Engineer: The target is a 2OG-Fe(II) oxygenase from Pseudomonadota: MTANKELRVIEHFYDAAESDSIYRRLLLEQNWPDNRYSVAGREFMLPRLQTWHADPGISYSYSNNLLQTRSWTPLLSDIRQKIEHFLNFSFNSVLVNLYRNGEDYVGWHADNEAELGERPFIASLTLGATRRFAFRHKKTAENGSILLGSGTLLVMQPDFQHHWLHSIPIDSELTQGRINLTFRKVIVPK

The starting nanobody, numbered sequentially, is: QVQLQESGGGLVQAGSSLRLACAATGSTLGIDVMGWYRQAPGKQRGMVAIITRRGTTSYADSVKGRFTISRDNAKNTVYLQMNSLKPEDTATYYCHAHEPPGGSPFGSSEDYWGQGTQVTVSS

Here is the predicted structure of the unmutated complex.
């Protein structure tokens, strides 16, 4: 049953063996930084780890913690190309998120910043642990969720960010990690 | 939107204890750090104690050993147990919550503040 017309779910975009291989390679390759933020002069870890990759000329500021823009790796480029061919759409950036266990999360948000354009088309690949993707309508409070398992490609259609908030809720019993790759087209200033 | 509601302030004598509570309501899922700040007349607002969702704590030197911060994640509530109170602890105590940036590459963090509760410690 489709819970949301503005979400497209492609299960087994990578099969189990491929998904496991990619997950393990990313864990080792990404040189995960200590993604810290400051509150009252004290540093704390973000509730997930991140790396940011983009085409030359794109930079990204993350609140009080500037993520260094990295080049595309061969692995991330291969994944991007597969997704681009499948969707017939081009991306110029990826944010790679590691949820180390079920205590890592992201709160309710929408990807609606001006840098992403008015109607962003966003692709999100899940590897590793299954996590709940929750969504809530901004006006009606209608809600739902999708379980995103390893190898699943989630496509957030152009108007999703205007209508819905989304999150990855805490899953206190989960000890396994999840890597999410979120591909976006950042609007490049001339 | 997050709302923070403080309770537990009051007037007490030196050496007494008080327990402050702050409940967060609204879109609280993204909140990671909660804590207490205080401001005495003529002074800047300063951190008293903070606690992460995972239980990591930090205290101002002036309250270490006397104050204990705790958190009930299920109730989205943070508590400050204030023991051995001194007149210099007199201040308005503000609850604070911090939400780190969301999943967007251009998202920003959010800070939420309560309206404050008065703690007065007489000698």
């Amino acid at each position: 049953m489709t819970a949301n017309k503005e979400l497209r779910v492609i299960e087994h975009f990578y099969d189990a063996a491929e998904s496991d291989s990619i997950y393990r390679r990313l864990l080792l390759e990404q040189n995960w930084p200590d993604n810290r933020y400051s509150v009252a002069g004290r540093e704390f870890m973000l509730p997930r780890l991140q790396t940011w990759h983009a085409d030359p000329g794109i930079s990204y500021s993350y609140s009080n913690n500037l993520l260094q823009t990295r080049s595309w790796t061969p692995l991330l480029s291969d994944i991007r190309q597969k997704i681009e061919h499948f969707l017939n759409f081009s991306f110029n950036s990826v944010l790679v998120n590691l949820y180390r266990n079920g205590e890592d999360y992201v709160g309710w948000h929408a990807d609606n910043e001006a840098e992403l354009g008015e109607r962003p088309f966003i692709a999100s690949l899940t590897l590793g642990a299954t996590r709940r993707f929750a969504f809530r309508h901004k006006k009606t409070a209608e809600n739902g969720s999708i379980l995103l398992g390893s190898g699943t490609l989630l496509v957030m259609q152009p108007d999703f960010q205007h209508h819905w908030l989304h999150s990855i809720p805490i899953d206190s019993e989960l000890t396994q990690g999840r890597i999410n790759l979120t591909f976006r087209k950042v609007i490049v200033p001339k | 939107q997050v709302q923070l509601q403080e309770s537990g302030g009051g007037l007490v004598q030196a050496g007494s204890s008080l327990r402050l509570a702050c409940a967060a309501t609204g879109s609280t899922l993204g909140i990671d750090v909660m804590g207490w700040y205080r401001q005495a007349p003529g002074k800047q607002r300063g951190m008293v104690a903070i606690i992460t969702r995972r239980g990591t704590t930090s205290y101002a030197d002036s309250v270490k050993g006397r104050f204990t911060i705790s958190r009930d994640n299920a109730k989205n509530t943070v508590y400050l147990q204030m023991n051995s109170l001194k007149p210099e602890d007199t201040a308005t105590y503000y609850c604070h919550a911090h939400e780190p940036p969301g999943g967007s590459p251009f998202g920003s963090s959010e800070d939420y503040w309560g309206q404050g509760t008065q703690v007065t410690v007489s000698s």

Analyst: None of these binders has been made or tested, so every structure and binding effect is a prediction.

Engineer: The first step is Leu29Pro/Gly103Val, in CDR1 and CDR3. What happens?

Analyst: The pair is predicted to be neutral. Pro29 rests against the target's Trp108, as leucine does. The binder's Gly103 hydrogen-bonds through its backbone to target His109 and Arg184; valine keeps the His109 bond and packs there too, but loses Arg184. The starting design remains the parent sequence.

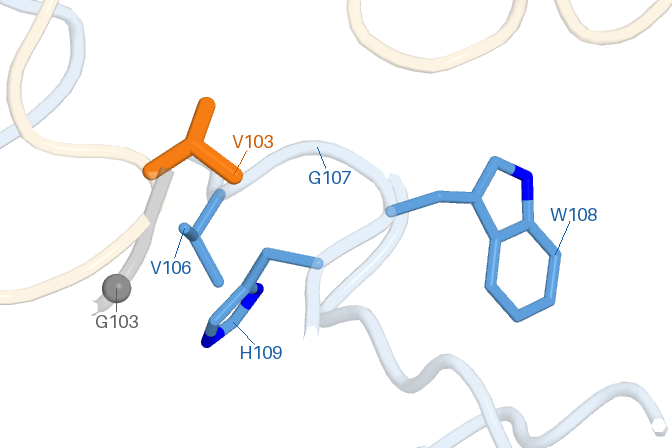
Gly103Val near target Trp108 and His109, with the old binder overlaid on the new pose, the old residue gray, the new orange and the target blue. These views use one predicted model apiece and draw its polar contacts as dashes; a bond that most other predictions lack is treated as absent in the text.

Engineer: What about His98Met/Gly103Met, both in CDR3?

Analyst: The modelled interaction stays about the same, so neither is kept. Met98 covers target Tyr37 and Val39, as histidine does. Met103 gives up glycine's backbone bonds and lies against target Val106 and His109, while binder Pro101 reaches target Tyr37. Added packing may offset the lost bonds.

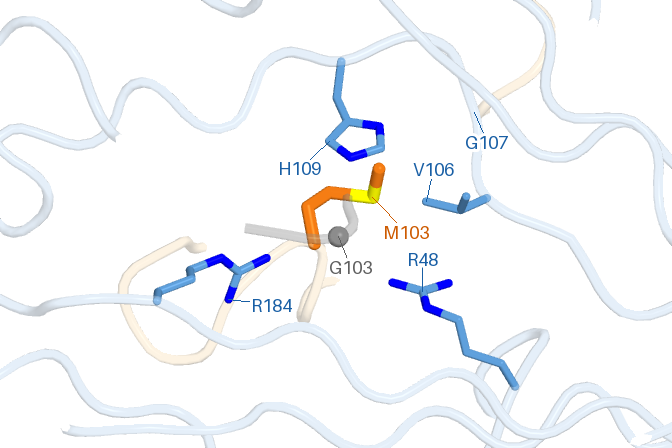
Gly103Met with target Val106, His109 and Arg184.

Engineer: And Arg53Lys/Gly103Ala, in CDR2 and CDR3?

Analyst: That is expected to hurt, and the parent sequence stands. Lys53 leans on target Tyr105, which arginine only grazes. Ala103 touches target His109 but lacks glycine's backbone bonds. Its small methyl group may be poor compensation, though either substitution could be responsible.

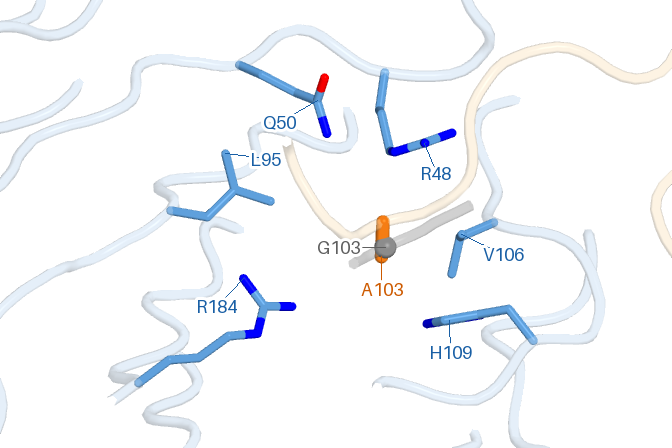
Gly103Ala with target Val106, His109 and Arg184.

Engineer: How does Ser58Lys/Gly107Ser fare, in CDR2 and CDR3?

Analyst: It is predicted to boost binding and becomes the parent sequence. The contacts don't explain why. Ser58 hydrogen-bonds to target Arg42, whereas lysine hardly meets it, and Ser107, like the glycine it replaces, only brushes target Glu113. Serine might restrain the loop, but neither substitution can be credited alone.

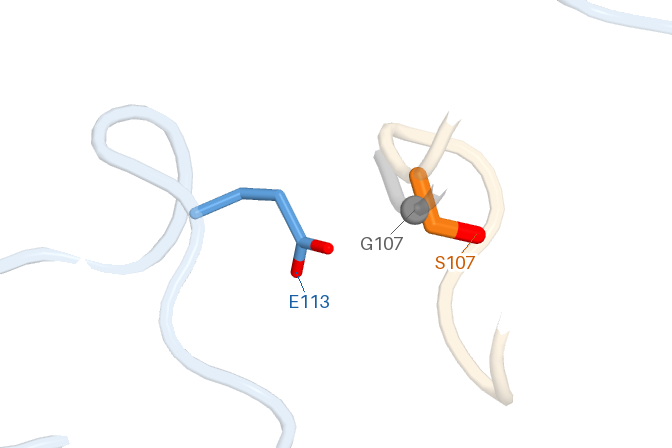
Gly107Ser beside target Glu113.

Engineer: What does His98Asn do in CDR3?

Analyst: Little change in binding is expected, so histidine stays. Asparagine replaces ring packing on target Tyr37 with a hydrogen bond and still touches target Val39, while binder Pro100 gains contact with that tyrosine. Tyrosine offers both a ring and a hydroxyl, which may let it accept either kind of partner.

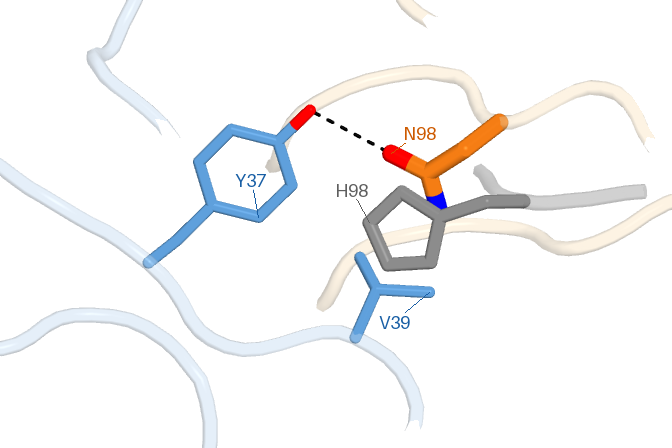
His98Asn with target Tyr37 and Val39.

Engineer: Further along that loop, what about Ser104Arg?

Analyst: The modelled interaction gets weaker. Ser104 hydrogen-bonds to target Glu113. Arginine could in principle pair with that acid, but instead lies along target Gly107, Trp108 and His109. The pose shifts, and binder Arg54 loses its salt bridge to target Glu103. The long side chain probably doesn't fit where serine sits, and serine is retained.

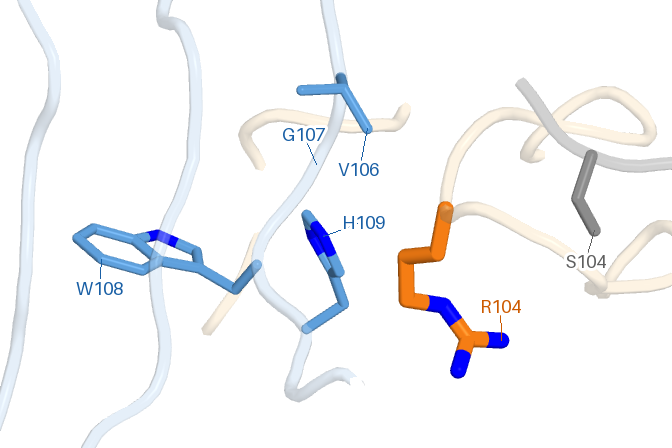
Ser104Arg near target Gly107, Trp108 and His109, with the old binder overlaid on the new pose.

Engineer: And Gly102Phe, also in CDR3?

Analyst: This is predicted to be deleterious and is dropped. The ring packs against target Val106 and His109, but glycine's backbone bond to target Arg48 disappears. So do the bond from binder Gly103 to His109 and the Arg54 salt bridge. Despite gains in CDR1, the bulk seems to disturb a turn that binds through its backbone.

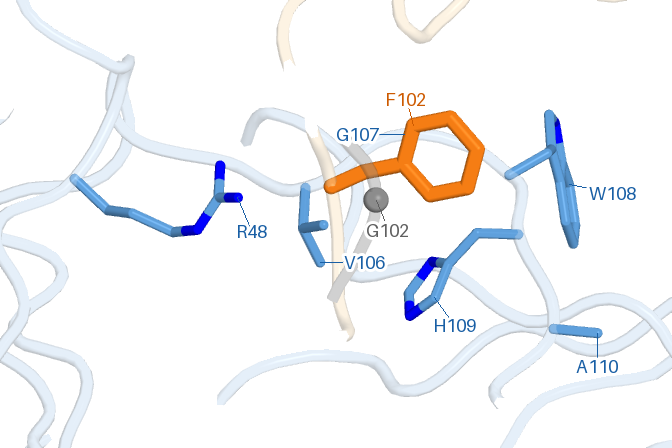
Gly102Phe with target Arg48, Val106 and His109.

Engineer: What comes of Ser104Tyr/Phe106Leu in the same loop?

Analyst: Together they are predicted to diminish binding, leaving the parent sequence unchanged. Tyr104 trades serine's bond to target Glu113 for one to Tyr60, and packs against Glu113, Leu116 and Arg184. Leu106 keeps target Tyr60 and Glu115 and adds Ser61, but loses phenylalanine's reach to Trp52, Glu113, Leu116 and Val186. The pose shifts, and the tyrosine may only partly replace the missing ring.

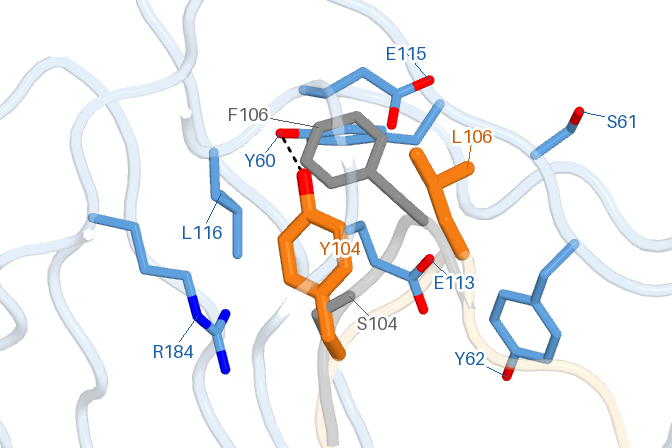
Ser104Tyr/Phe106Leu with target Tyr60, Glu113, Glu115 and Leu116.

Engineer: How about Gly103Leu on its own?

Analyst: It is expected to hurt, so glycine stays. Leucine keeps the backbone bond to target Arg184, but only packs against His109 where glycine hydrogen-bonds, and the pose shifts. Size alone is an unlikely explanation, since valine and methionine appear tolerated in their pairs. Glycine may simply allow the fullest backbone bonding.

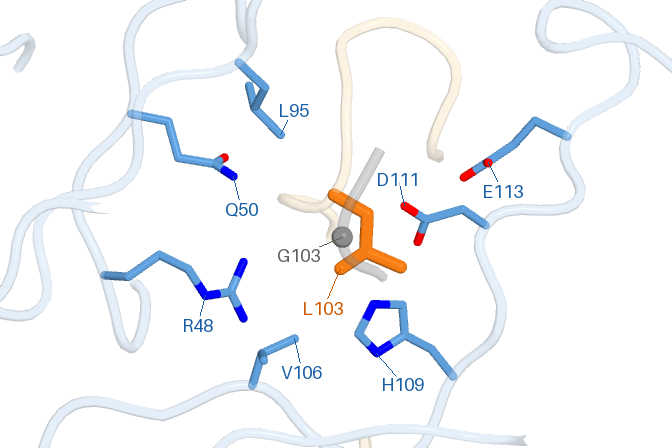
Gly103Leu with target Val106, His109 and Asp111.

Engineer: Over in CDR2, what does Arg54His do?

Analyst: The modelled interaction gets stronger, and His54 joins the parent sequence. Arginine forms a salt bridge with target Glu103 and touches Ile170; histidine instead hydrogen-bonds to Glu103 and packs against it. In CDR3, Pro100 gains contact with target Pro47, and Pro101 with Arg48 and Tyr62. The shorter side chain may let that loop seat better.

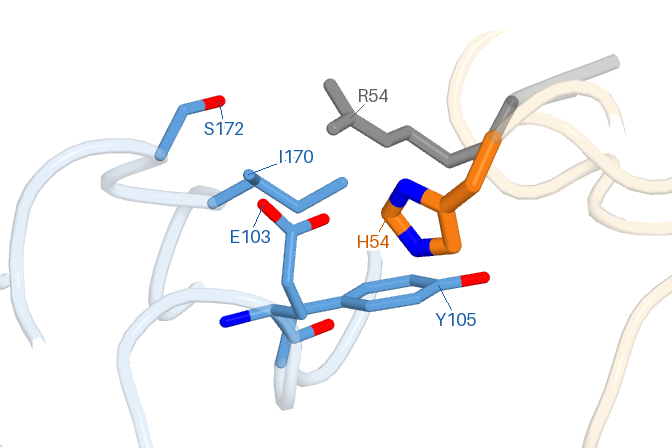
Arg54His with target Glu103 and Ile170.

Engineer: What about Glu99Asp/Phe106His in CDR3?

Analyst: That pair is predicted to be strongly deleterious and is discarded. No reliable pose emerges, so the new contacts are unknown. In the parent sequence, Glu99 only skims target Trp108, while Phe106 lies against target Glu113, Glu115, Leu116 and Val186. A more polar ring may suit that partly hydrophobic patch poorly, though Asp99 could also upset the loop.

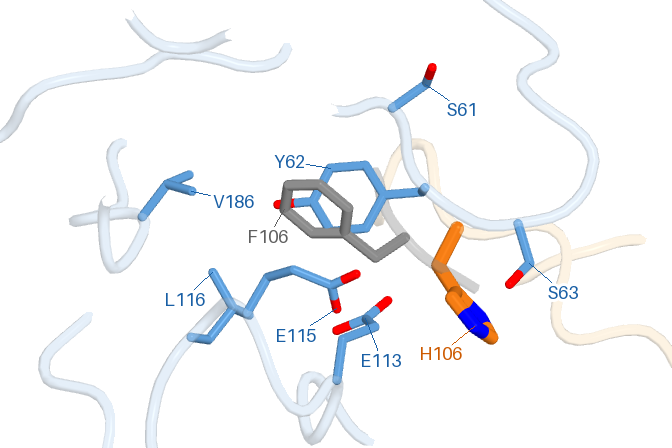
Phe106His with target Glu113, Glu115, Leu116 and Val186.

Engineer: And the neighboring Pro105Leu?

Analyst: The modelled interaction gets much weaker, so proline remains. Pro105 nestles against target Trp52, Tyr60 and Arg184, with a backbone bond to Ser61. Leucine keeps Trp52 and reaches target Leu67 and Leu95, but loses the rest. Proline's compact, rigid ring probably sets a loop shape that other hydrophobic contacts cannot make up for.

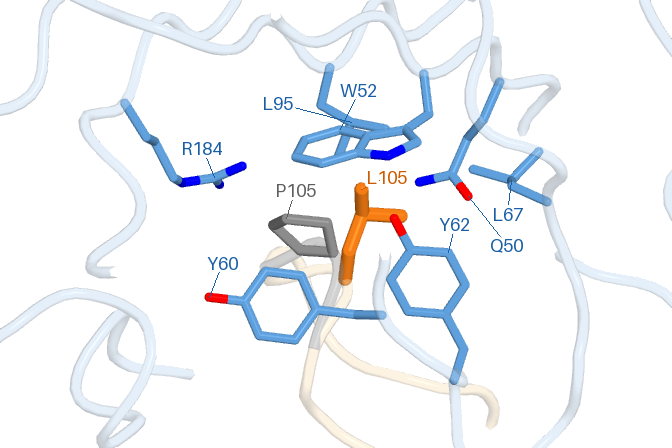
Pro105Leu with target Trp52, Tyr60, Leu67 and Leu95.

Engineer: What follows from Leu29Asp/Thr52Glu, in CDR1 and CDR2?

Analyst: This step is predicted to be beneficial, and both substitutions enter the parent sequence. Leu29 packs against target Trp108, whereas aspartate hydrogen-bonds to it, plausibly through the indole NH. Position 52 has no consistent target contact before or after. Binder His96 and Ser109 also gain bonds to target Arg42 and Asn64, respectively. The added polar contacts may explain the gain, but the substitutions' effects can't be separated.

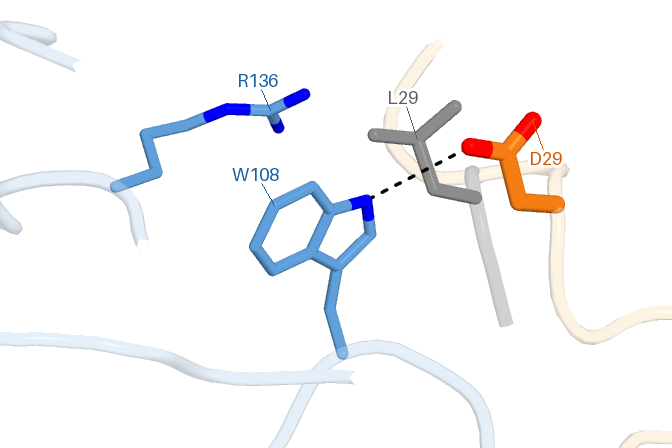
Leu29Asp with target Trp108 and Arg136.

Engineer: How does Arg53Gly do in CDR2?

Analyst: It is expected to hurt badly and is not kept. Arg53 now lies against target Ile170, a contact glycine cannot supply. CDR1 rearranges too: Asp29 swaps target Trp108 for a salt bridge with Arg136, Gly30 loses its bond to target Tyr105 while Asp32 gains one, and Val33 leaves target Phe44. The arginine may help position both loops.

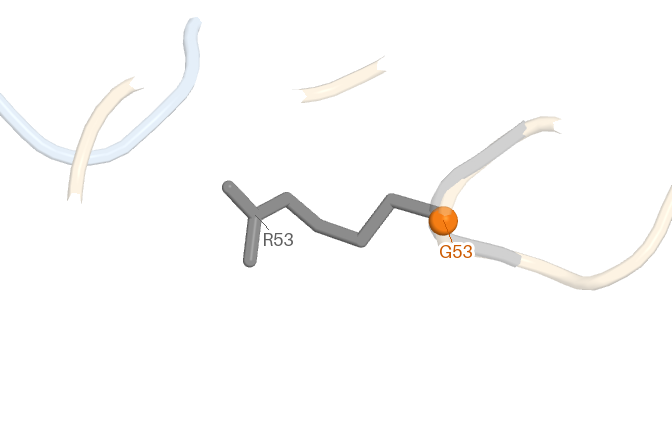
Arg53Gly, with the old binder overlaid on the new pose and no target residue close enough to draw.

Engineer: And Arg53Lys by itself?

Analyst: Lysine is predicted to diminish binding, though less severely than glycine, so arginine stays. It preserves the charge and the contact with target Ile170, but binder His54 stops packing against target Glu103. Arginine's broad, flat tip may support the local arrangement better. This also suggests that lysine may contribute to the earlier Arg53Lys/Gly103Ala result.

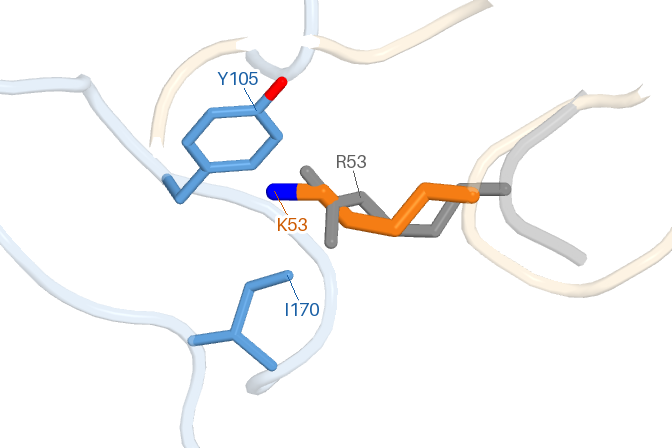
Arg53Lys with target Tyr105 and Ile170.

Engineer: Which design comes out best overall?

Analyst: The one carrying Leu29Asp/Thr52Glu/Arg54His/Ser58Lys/Gly107Ser. It is predicted to bind far better than the starting design, with a confidently modelled interface. Its sequence is: QVQLQESGGGLVQAGSSLRLACAATGSTDGIDVMGWYRQAPGKQRGMVAIIERHGTTKYADSVKGRFTISRDNAKNTVYLQMNSLKPEDTATYYCHAHEPPGGSPFSSSEDYWGQGTQVTVSS

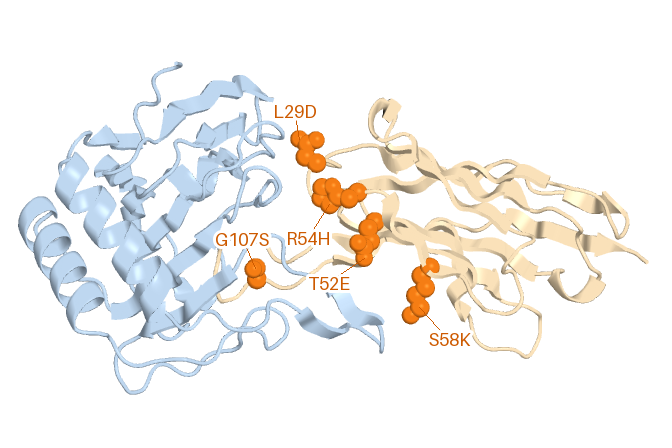
The final complex, with the target pale blue, the binder pale orange and side chains that differ from the start as orange spheres.

Engineer: So what does this target want from a binder?

Analyst: Above all, the predictions favor preserving the CDR3 tip. Glycines at 102 and 103 offer backbone bonds to target Arg48, His109 and Arg184, and a small, polar Ser104 meets target Glu113. Rigid Pro105 fits against target Trp52 and Arg184, while aromatic Phe106 covers target Tyr60, Leu116 and Val186. Position 98, facing target Tyr37, is more forgiving.

Around that core, they favor arginine at 53 against target Ile170 and histidine at 54 against target Glu103. Asp29, bonding to target Trp108, is supported only together with Glu52, and Lys58 only together with Ser107. They argue against bulky residues at 102 and 104, leucine at 103 or 105, shortening Arg53 and, less certainly, replacing Phe106.